# Nanobody swaps against a Streptomyces barstar domain protein

The target is a barstar (barnase inhibitor) domain-containing protein from Streptomyces.

Target sequence: MTSPVQLPELPDDGLSGIFDGTVPPGVYRVPSVGPEALLQAQAENWQAAVLDLGGVTDKAGFLDACASGLELPDWFGRNWDALADCLTDLSWWGEPNGYLVLTSGWPDFERAAPEAAEHAAGVFAAAVGYWAVRDAPLATLLG

Starting nanobody, numbered sequentially along the chain: QVQLQESGGGLVQAGGSLRLSCAASGNTSLLREMGWYRQAPGKEREFVAAILLTGRTYYADSVKGRFTISRDNAKNTVYLQMNSLKPEDTAVYYCASGPYHYWGQGTQVTVSS

Predicted complex (target, then binder):
Amino acid sequence: MTSPVQLPELPDDGLSGIFDGTVPPGVYRVPSVGPEALLQAQAENWQAAVLDLGGVTDKAGFLDACASGLELPDWFGRNWDALADCLTDLSWWGEPNGYLVLTSGWPDFERAAPEAAEHAAGVFAAAVGYWAVRDAPLATLLG
Amino acid sequence: QVQLQESGGGLVQAGGSLRLSCAASGNTSLLREMGWYRQAPGKEREFVAAILLTGRTYYADSVKGRFTISRDNAKNTVYLQMNSLKPEDTAVYYCASGPYHYWGQGTQVTVSS
Repeated sequence: MTSPVQLPELPDDGLSGIFDGTVPPGVYRVPSVGPEALLQAQAENWQAAVLDLGGVTDKAGFLDACASGLELPDWFGRNWDALADCLTDLSWWGEPNGYLVLTSGWPDFERAAPEAAEHAAGVFAAAVGYWAVRDAPLATLLG
Repeated sequence: QVQLQESGGGLVQAGGSLRLSCAASGNTSLLREMGWYRQAPGKEREFVAAILLTGRTYYADSVKGRFTISRDNAKNTVYLQMNSLKPEDTAVYYCASGPYHYWGQGTQVTVSS
């Protein structure tokens, strides 16, 4: 039985700490996602992707945004288990120093589809845990 | 870098069976998901089956119940058992790893009616 996950806020200047390891990998709320995150990820040899959740109001829309934003493989079946499988594989992203998933529009999505948002956060948290004991961490920033 | 080599293709009558193999060599510590794709003349390459390191499998709807993907991680080899073959299964079958990163050269499967 899974309880709702209370998500921490990323501290100011915490993005640099994600890359250098001084902020633990995790699922964090952020005020917004800007182009600086992608530029810094590229400079740090992290693979980053942005999920555009603008106008997304349900599970199906969220999973569609994942398919395009994460460039998910052809076998992705648009369900939570398949998303979890994809997030614990990531072989199509090469071998970066780490993986970064960013969202745009998370507060509106969470308000519109709170149960889907809770499931999504749980899937992200499980994937973070999977990578935490491996050579490349995963972090997720929900903005 | 990883090299993939398919084998086991050929000509078979409708209703018959074939087993494809895909042997991986090189830096096999990079292998995670492995899968099979196919391309018929004049058509786009399409997904057939995938198997993850965990053993979880995925299939295209057109092959569910007839095809079985499996892997032997000790041998770095992935298999596709194809049963109840139909002429529509005729294609070049490609083995792939990290769906867009490493591809084999393909093996021809021809199913005659």

All structures and binding changes here are computational predictions, not confirmed by measurement.

## Trial 1: Glu33Tyr

With Glu33Tyr, the binder is predicted to fall far short of the parent, here the starting design. Glu33, in CDR1, lies against the target's Trp75 and hydrogen bonds through its own backbone to the target's Asp89. The variant has no reliable modelled placement, so its contacts are unknown, but a bulky ring may not fit here.

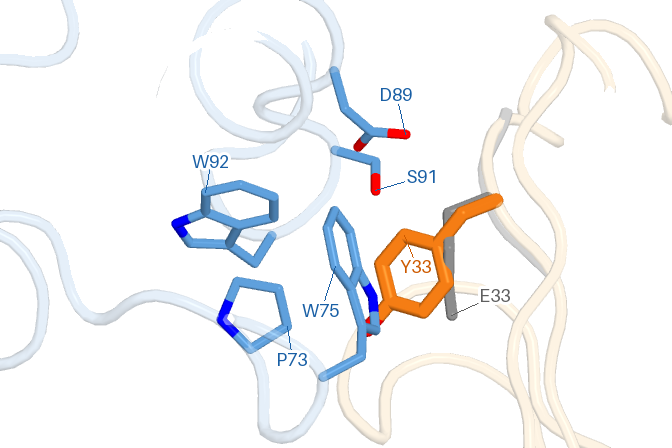
Glu33Tyr near target Trp75 and Asp89, with the old side chain gray, the new one orange and target residues blue. Each close-up shows one of several predicted models, with close polar atoms joined by dashes; the description keeps to bonds found in a majority of the models.

## Trial 2: Glu33Arg + Pro99Thr + His101Arg

Glu33Arg + Pro99Thr + His101Arg is predicted to reduce affinity sharply. In the parent's CDR3, Pro99 rests on the target's Pro73 and His101 on its Trp92. Both are replaced while the charge at binder position 33 is reversed. The resulting complex is too uncertain to single out a cause.

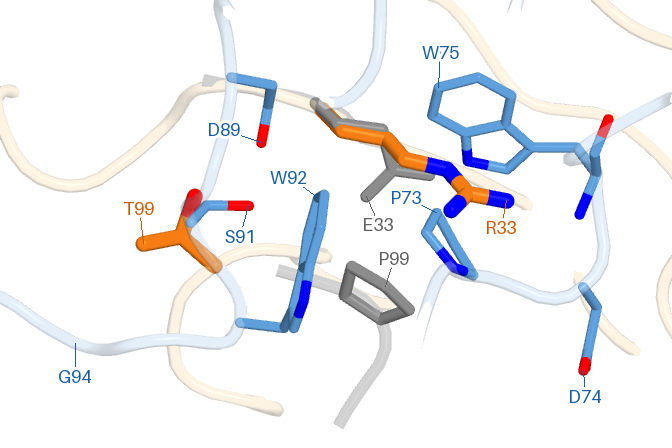
Glu33Arg and Pro99Thr laid onto the parent's pose, near target Pro73, Trp75 and Asp89.

## Trial 3: Arg32Lys + Tyr58Ile

Predicted binding by Arg32Lys + Tyr58Ile trails the parent's by a wide margin. Arg32, in CDR1, touches the target's Ser91 and hydrogen bonds to its Tyr99 and Asp89 backbone. Tyr58, in CDR2, meets the target's Trp75 and Asp85, hydrogen bonding to the latter. Lysine keeps the charge but lacks arginine's branched array of donors, and isoleucine has neither ring nor hydroxyl. Either loss could explain why the variant finds no clear position.

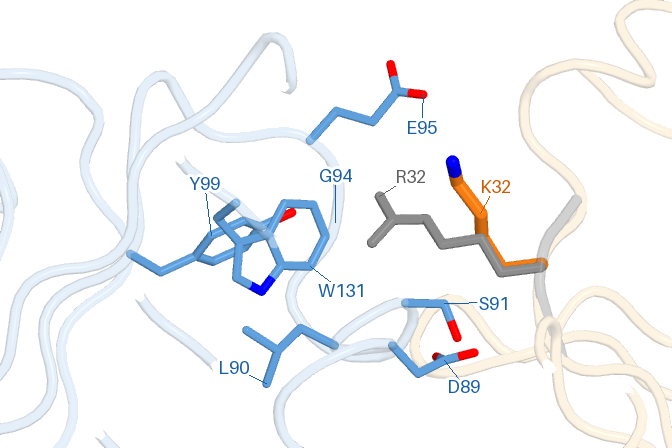
Arg32Lys laid onto the parent's pose, near target Asp89, Ser91 and Tyr99.

## Trial 4: Arg32Tyr + Gly98Asn

For Arg32Tyr + Gly98Asn, modelled binding deteriorates greatly. Tyrosine is unlikely to reproduce the hydrogen bonds of the binder's Arg32, while asparagine adds a side chain in CDR3 where Gly98 only grazes the target's Ser91. No dependable complex emerges, and the two effects cannot be separated.

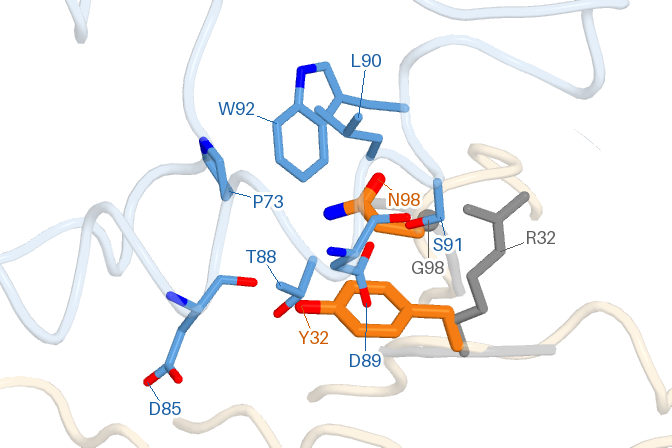
Arg32Tyr and Gly98Asn laid onto the parent's pose, near target Asp89, Ser91 and Trp92.

## Trial 5: Glu33Arg

The Glu33Arg form of the binder is predicted to grip the target far less tightly. Its placement is unresolved, and this swap alone could account for trial 2. A positive charge might seem suited to the target's Asp89, but that bond comes from the binder's backbone. The side chain lies against the target's Trp75, where arginine may be too long.

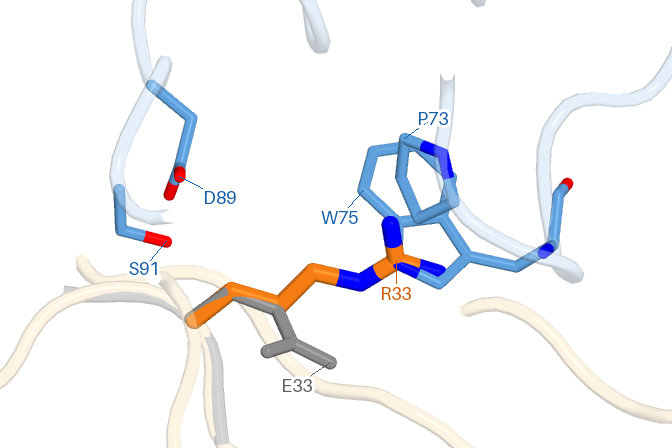
Glu33Arg laid onto the parent's pose, near target Pro73, Trp75 and Asp89.

## Trial 6: Glu33Thr

Computed binding with Glu33Thr worsens steeply, again without a trustworthy complex. Threonine is small, so excess bulk cannot explain every loss at binder position 33. Glutamate's particular reach and carboxylate seem to matter beside the target's Trp75.

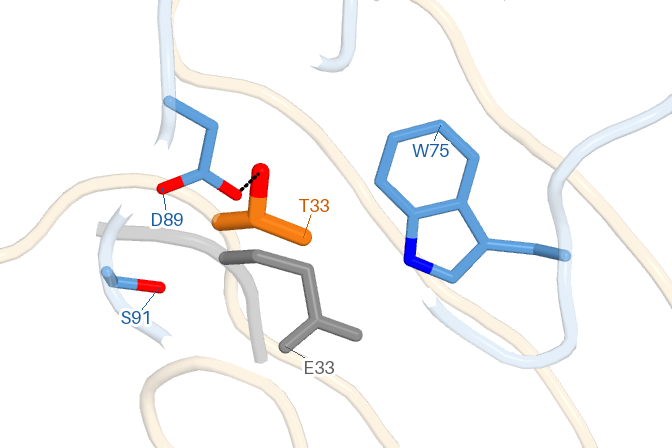
Glu33Thr near target Trp75, Asp89 and Ser91.

## Trial 7: Gly98Asn + Pro99Asp + Tyr100Lys

With Gly98Asn + Pro99Asp + Tyr100Lys, the binder is expected to outbind the parent. In CDR3, Asn98 now rests against the target's Ser91. Asp99 keeps proline's contact with the target's Pro73 and adds its Trp92, though it sits near the like-charged target Asp74. Lys100 forms a salt bridge with that Asp74, which tyrosine only brushed. The charge pair is a plausible source of the gain, but no swap is isolated. All three carry forward in the new parent.

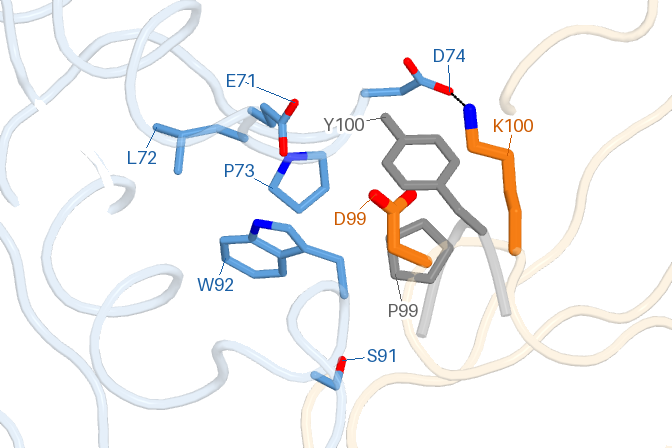
Pro99Asp and Tyr100Lys near target Pro73, Asp74 and Trp92.

## Trial 8: Ala50Asp + Lys100Arg

Ala50Asp + Lys100Arg is strongly affinity-reducing in the prediction. Ala50, in CDR2, sits against the target's Trp75, and aspartate would press a charge onto that ring. Arginine could in principle keep the salt bridge from binder position 100 to the target's Asp74. That makes Ala50Asp the likelier cause, though the complex is too poorly defined to confirm it.

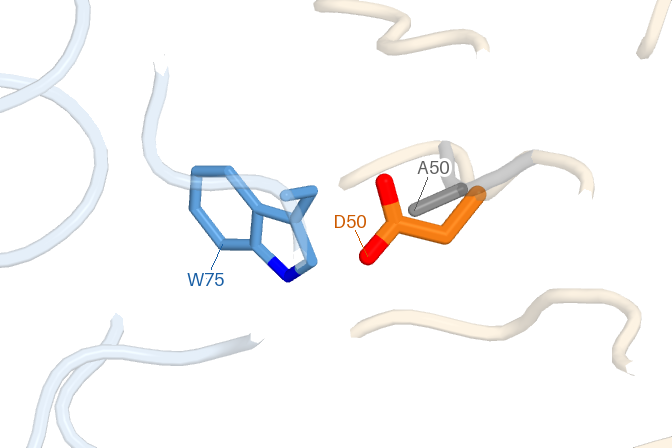
Ala50Asp laid onto the parent's pose, beside target Trp75.

## Trial 9: Leu30Pro + Tyr58Thr

Modelled binding by Leu30Pro + Tyr58Thr lags far behind the parent's. Leu30 touches the target's Glu95, and proline may distort CDR1 there. The binder's Tyr58 spans the target's Trp75, Ala82 and Asp85, and threonine is probably too short to do so or to keep the hydrogen bond to Asp85. With the variant's position uncertain, either swap could be responsible.

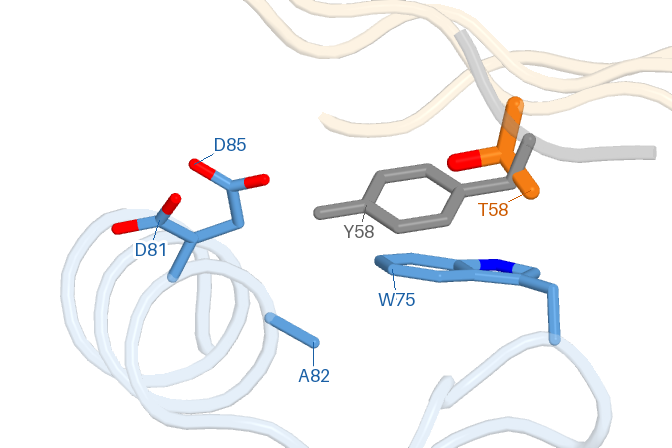
Tyr58Thr near target Trp75, Ala82 and Asp85.

## Trial 10: Leu30Ile + His101Arg

For Leu30Ile + His101Arg, predicted binding improves. The binder's Ile30 touches the target's Glu95 as leucine did. His101 has no lasting target contact in this parent, whereas Arg101 lies along the target's Trp92 and hydrogen bonds to its backbone. Arginine's long, flat-ended side chain suits an aromatic neighbour and may supply the gain, although the swaps are not tested apart. Both pass into the new parent.

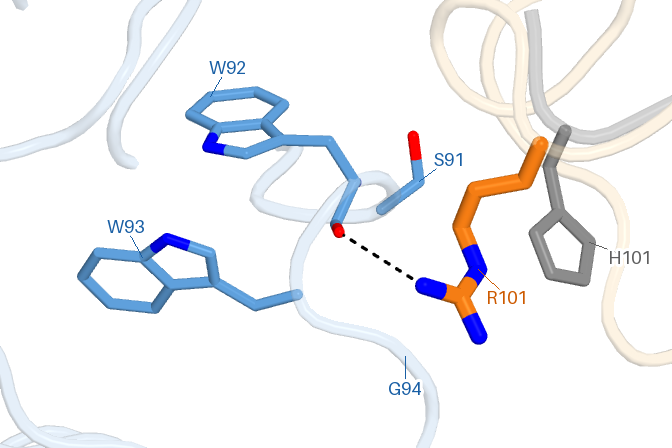
His101Arg near target Ser91, Trp92 and Gly94.

## Trial 11: Glu33Ile + Leu52Asn + Tyr58Phe

The Glu33Ile + Leu52Asn + Tyr58Phe form is computed to hold the target much more loosely. In this parent, Glu33 keeps just its backbone bond to the target's Asp89, while Leu52, in CDR2, contacts the target's Trp75 and Asp85. Asparagine makes that spot polar, and phenylalanine removes the hydroxyl that the binder's Tyr58 offers Asp85. The variant cannot be placed reliably, and any of the three swaps may contribute.

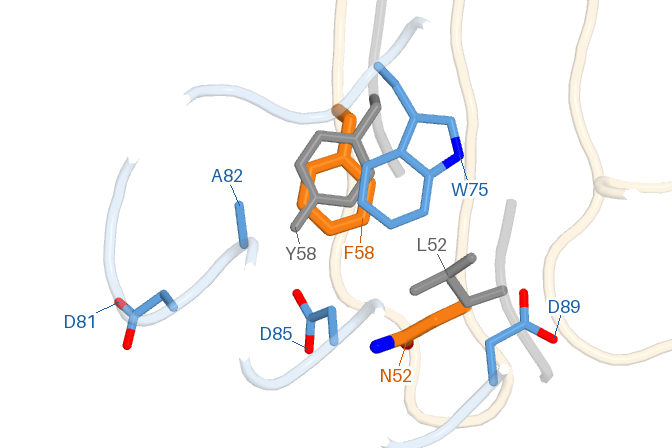
Tyr58Phe and Leu52Asn near target Trp75, Ala82 and Asp85.

## Trial 12: Leu52Ala

Predicted binding with Leu52Ala worsens greatly, and no well-defined complex remains. Alanine stays nonpolar but probably cannot fill the space leucine occupies against the target's Trp75 and Asp85. As a lone swap, it shows that the binder's Leu52 matters in its own right.

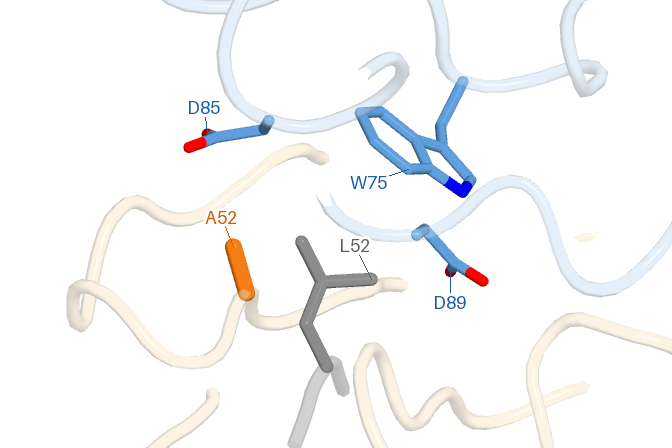
Leu52Ala near target Trp75, Asp85 and Asp89.

## Trial 13: Glu33Arg

With Glu33Arg, the binder is expected to badly underperform the current parent. As in trial 5, its placement is doubtful, so the intervening swaps do not make arginine acceptable. This parent's Glu33 shows only the backbone bond to the target's Asp89, and the contacts do not explain so large a loss.

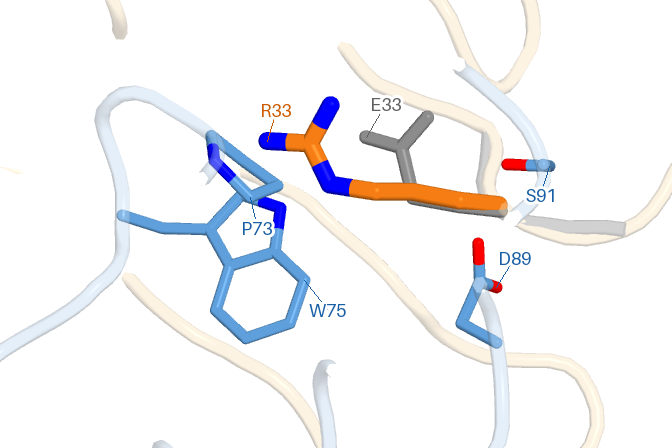
Glu33Arg laid onto the current parent's pose, near target Trp75, Asp89 and Ser91.

## Trial 14: Leu52Phe + Tyr58Gly + Asp99Gly

Leu52Phe + Tyr58Gly + Asp99Gly lowers predicted affinity drastically. In CDR2, phenylalanine may crowd the target's Trp75, while glycine removes Tyr58's ring and its hydrogen bond to the target's Asp85. In CDR3, the side chain touching the target's Pro73 and Trp92 is also removed. The model settles on no clear arrangement, leaving each swap's share unknown.

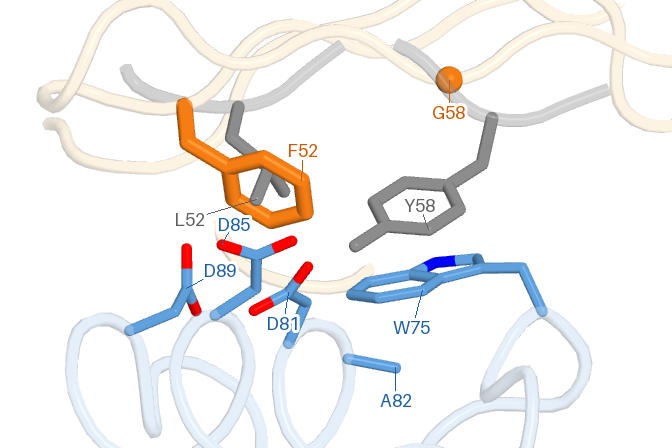
Leu52Phe and Tyr58Gly near target Trp75, Ala82 and Asp85.

## Trial 15: Asn98Asp + Asp99Tyr

Computed binding by Asn98Asp + Asp99Tyr falls well below the parent's. The binder's Asn98, against the target's Ser91, becomes negative near an already acidic surface. Tyrosine adds bulk where the binder's Asp99 meets the target's Pro73 and Trp92. Repulsion and crowding are both plausible, but there is no dependable structure to tell them apart.

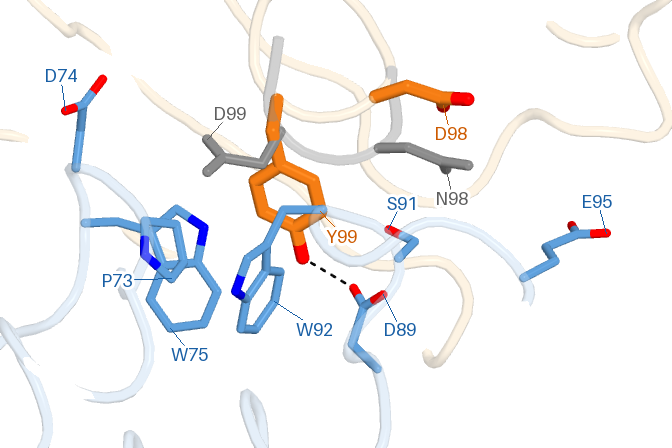
Asp99Tyr and Asn98Asp near target Pro73, Ser91 and Trp92.

## Trial 16: Asp99Gly

For Asp99Gly alone, modelled binding improves. Glycine gives up the contact with the target's Pro73 and only skims its Ser91 and Trp92, but gains appear elsewhere. The binder's Glu33 lies against the target's Trp75 again and now hydrogen bonds to it, and framework Tyr37 hydrogen bonds to the target's Asp74. Removing a negative side chain near Asp74, or freeing the loop, may let the binder seat better. This suggests that the loss in trial 14 came from CDR2. The variant becomes the parent.

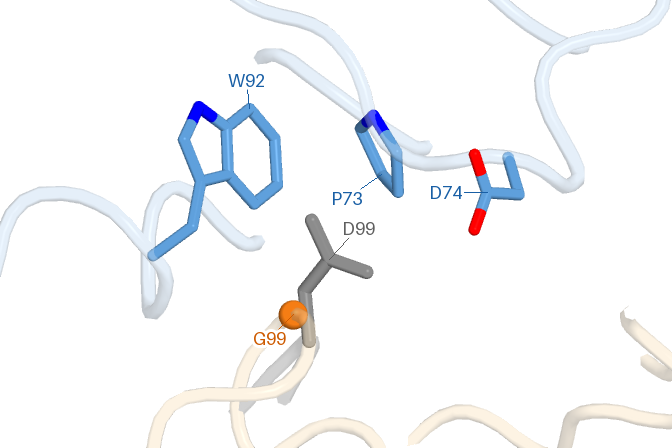
Asp99Gly near target Pro73, Asp74 and Trp92.

## Trial 17: Asn98Tyr + Arg101Lys

The Asn98Tyr + Arg101Lys form is predicted to grip the target much less tightly. The binder's Tyr98 trades the target's Ser91 for its Gly94 and Glu95, hydrogen bonding to the Glu95 backbone, and the binder's Arg32 gains a bond to the Gly94 backbone. However, Lys101 does not maintain arginine's contact with the target's Trp92, and the binder's Glu33 loses its hydrogen bond to the target's Trp75. The losses at the tryptophans seem to outweigh the new contacts, though neither swap is isolated.

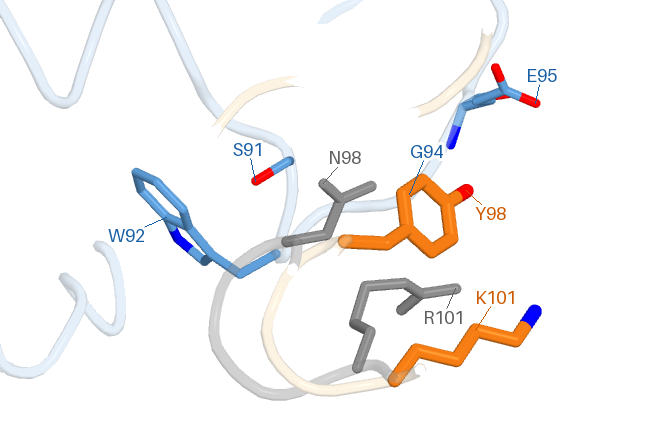
Asn98Tyr and Arg101Lys near target Ser91, Trp92, Gly94 and Glu95.

## The best design

The best design comes from trial 16 and differs from the start by Leu30Ile + Gly98Asn + Pro99Gly + Tyr100Lys + His101Arg. It is predicted to bind far better than the start, with a confidently modelled interface.

Final sequence: QVQLQESGGGLVQAGGSLRLSCAASGNTSILREMGWYRQAPGKEREFVAAILLTGRTYYADSVKGRFTISRDNAKNTVYLQMNSLKPEDTAVYYCASNGKRYWGQGTQVTVSS

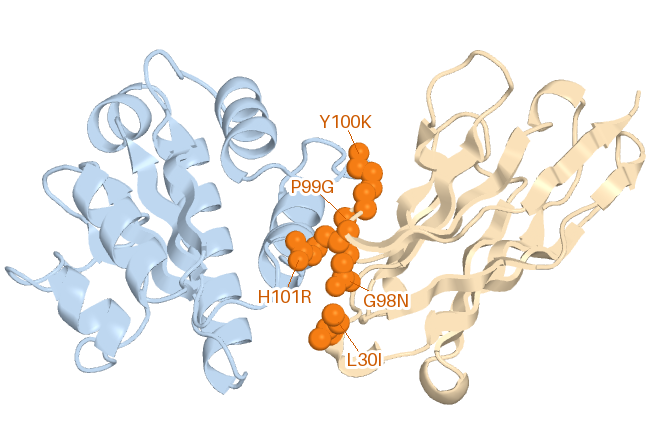
The whole final complex, with the target pale blue, the binder pale orange and side chains that differ from the start as orange spheres.

## What this target wants

The predictions favor a close fit around the target's Trp75, made by the binder's Glu33, framework Phe47, Ala50, Leu52 and Tyr58. The firmest evidence is for glutamate at 33, which can accept a hydrogen bond from the tryptophan, and a mid-sized hydrophobic side chain at 52, since lone swaps at both fare badly. A small nonpolar residue at 50 and tyrosine at 58 also look preferred, though these change only in combinations.

They also favor positive charges and hydrogen-bond donors facing the target's aspartates. The binder's Lys100 and Tyr37 engage Asp74, its Arg56 and Tyr58 engage Asp85, and its Arg32 bridges the backbone of Asp89 and the target's Tyr99. Tyr37, Phe47 and Arg56 are never varied, so their case rests on contacts alone.

Elsewhere, the favored binder has Ile30 against the target's Glu95, Asn98 against its Ser91 and Arg101 along its Trp92, with glycine preferred over aspartate at binder position 99. The predictions argue against replacing Glu33, shrinking Leu52 or leaving an acidic side chain near the target's Asp74. More tentatively, they discourage disturbing Arg32 or Tyr58, or trading contact with the target's tryptophans for new bonds at the edge of the site.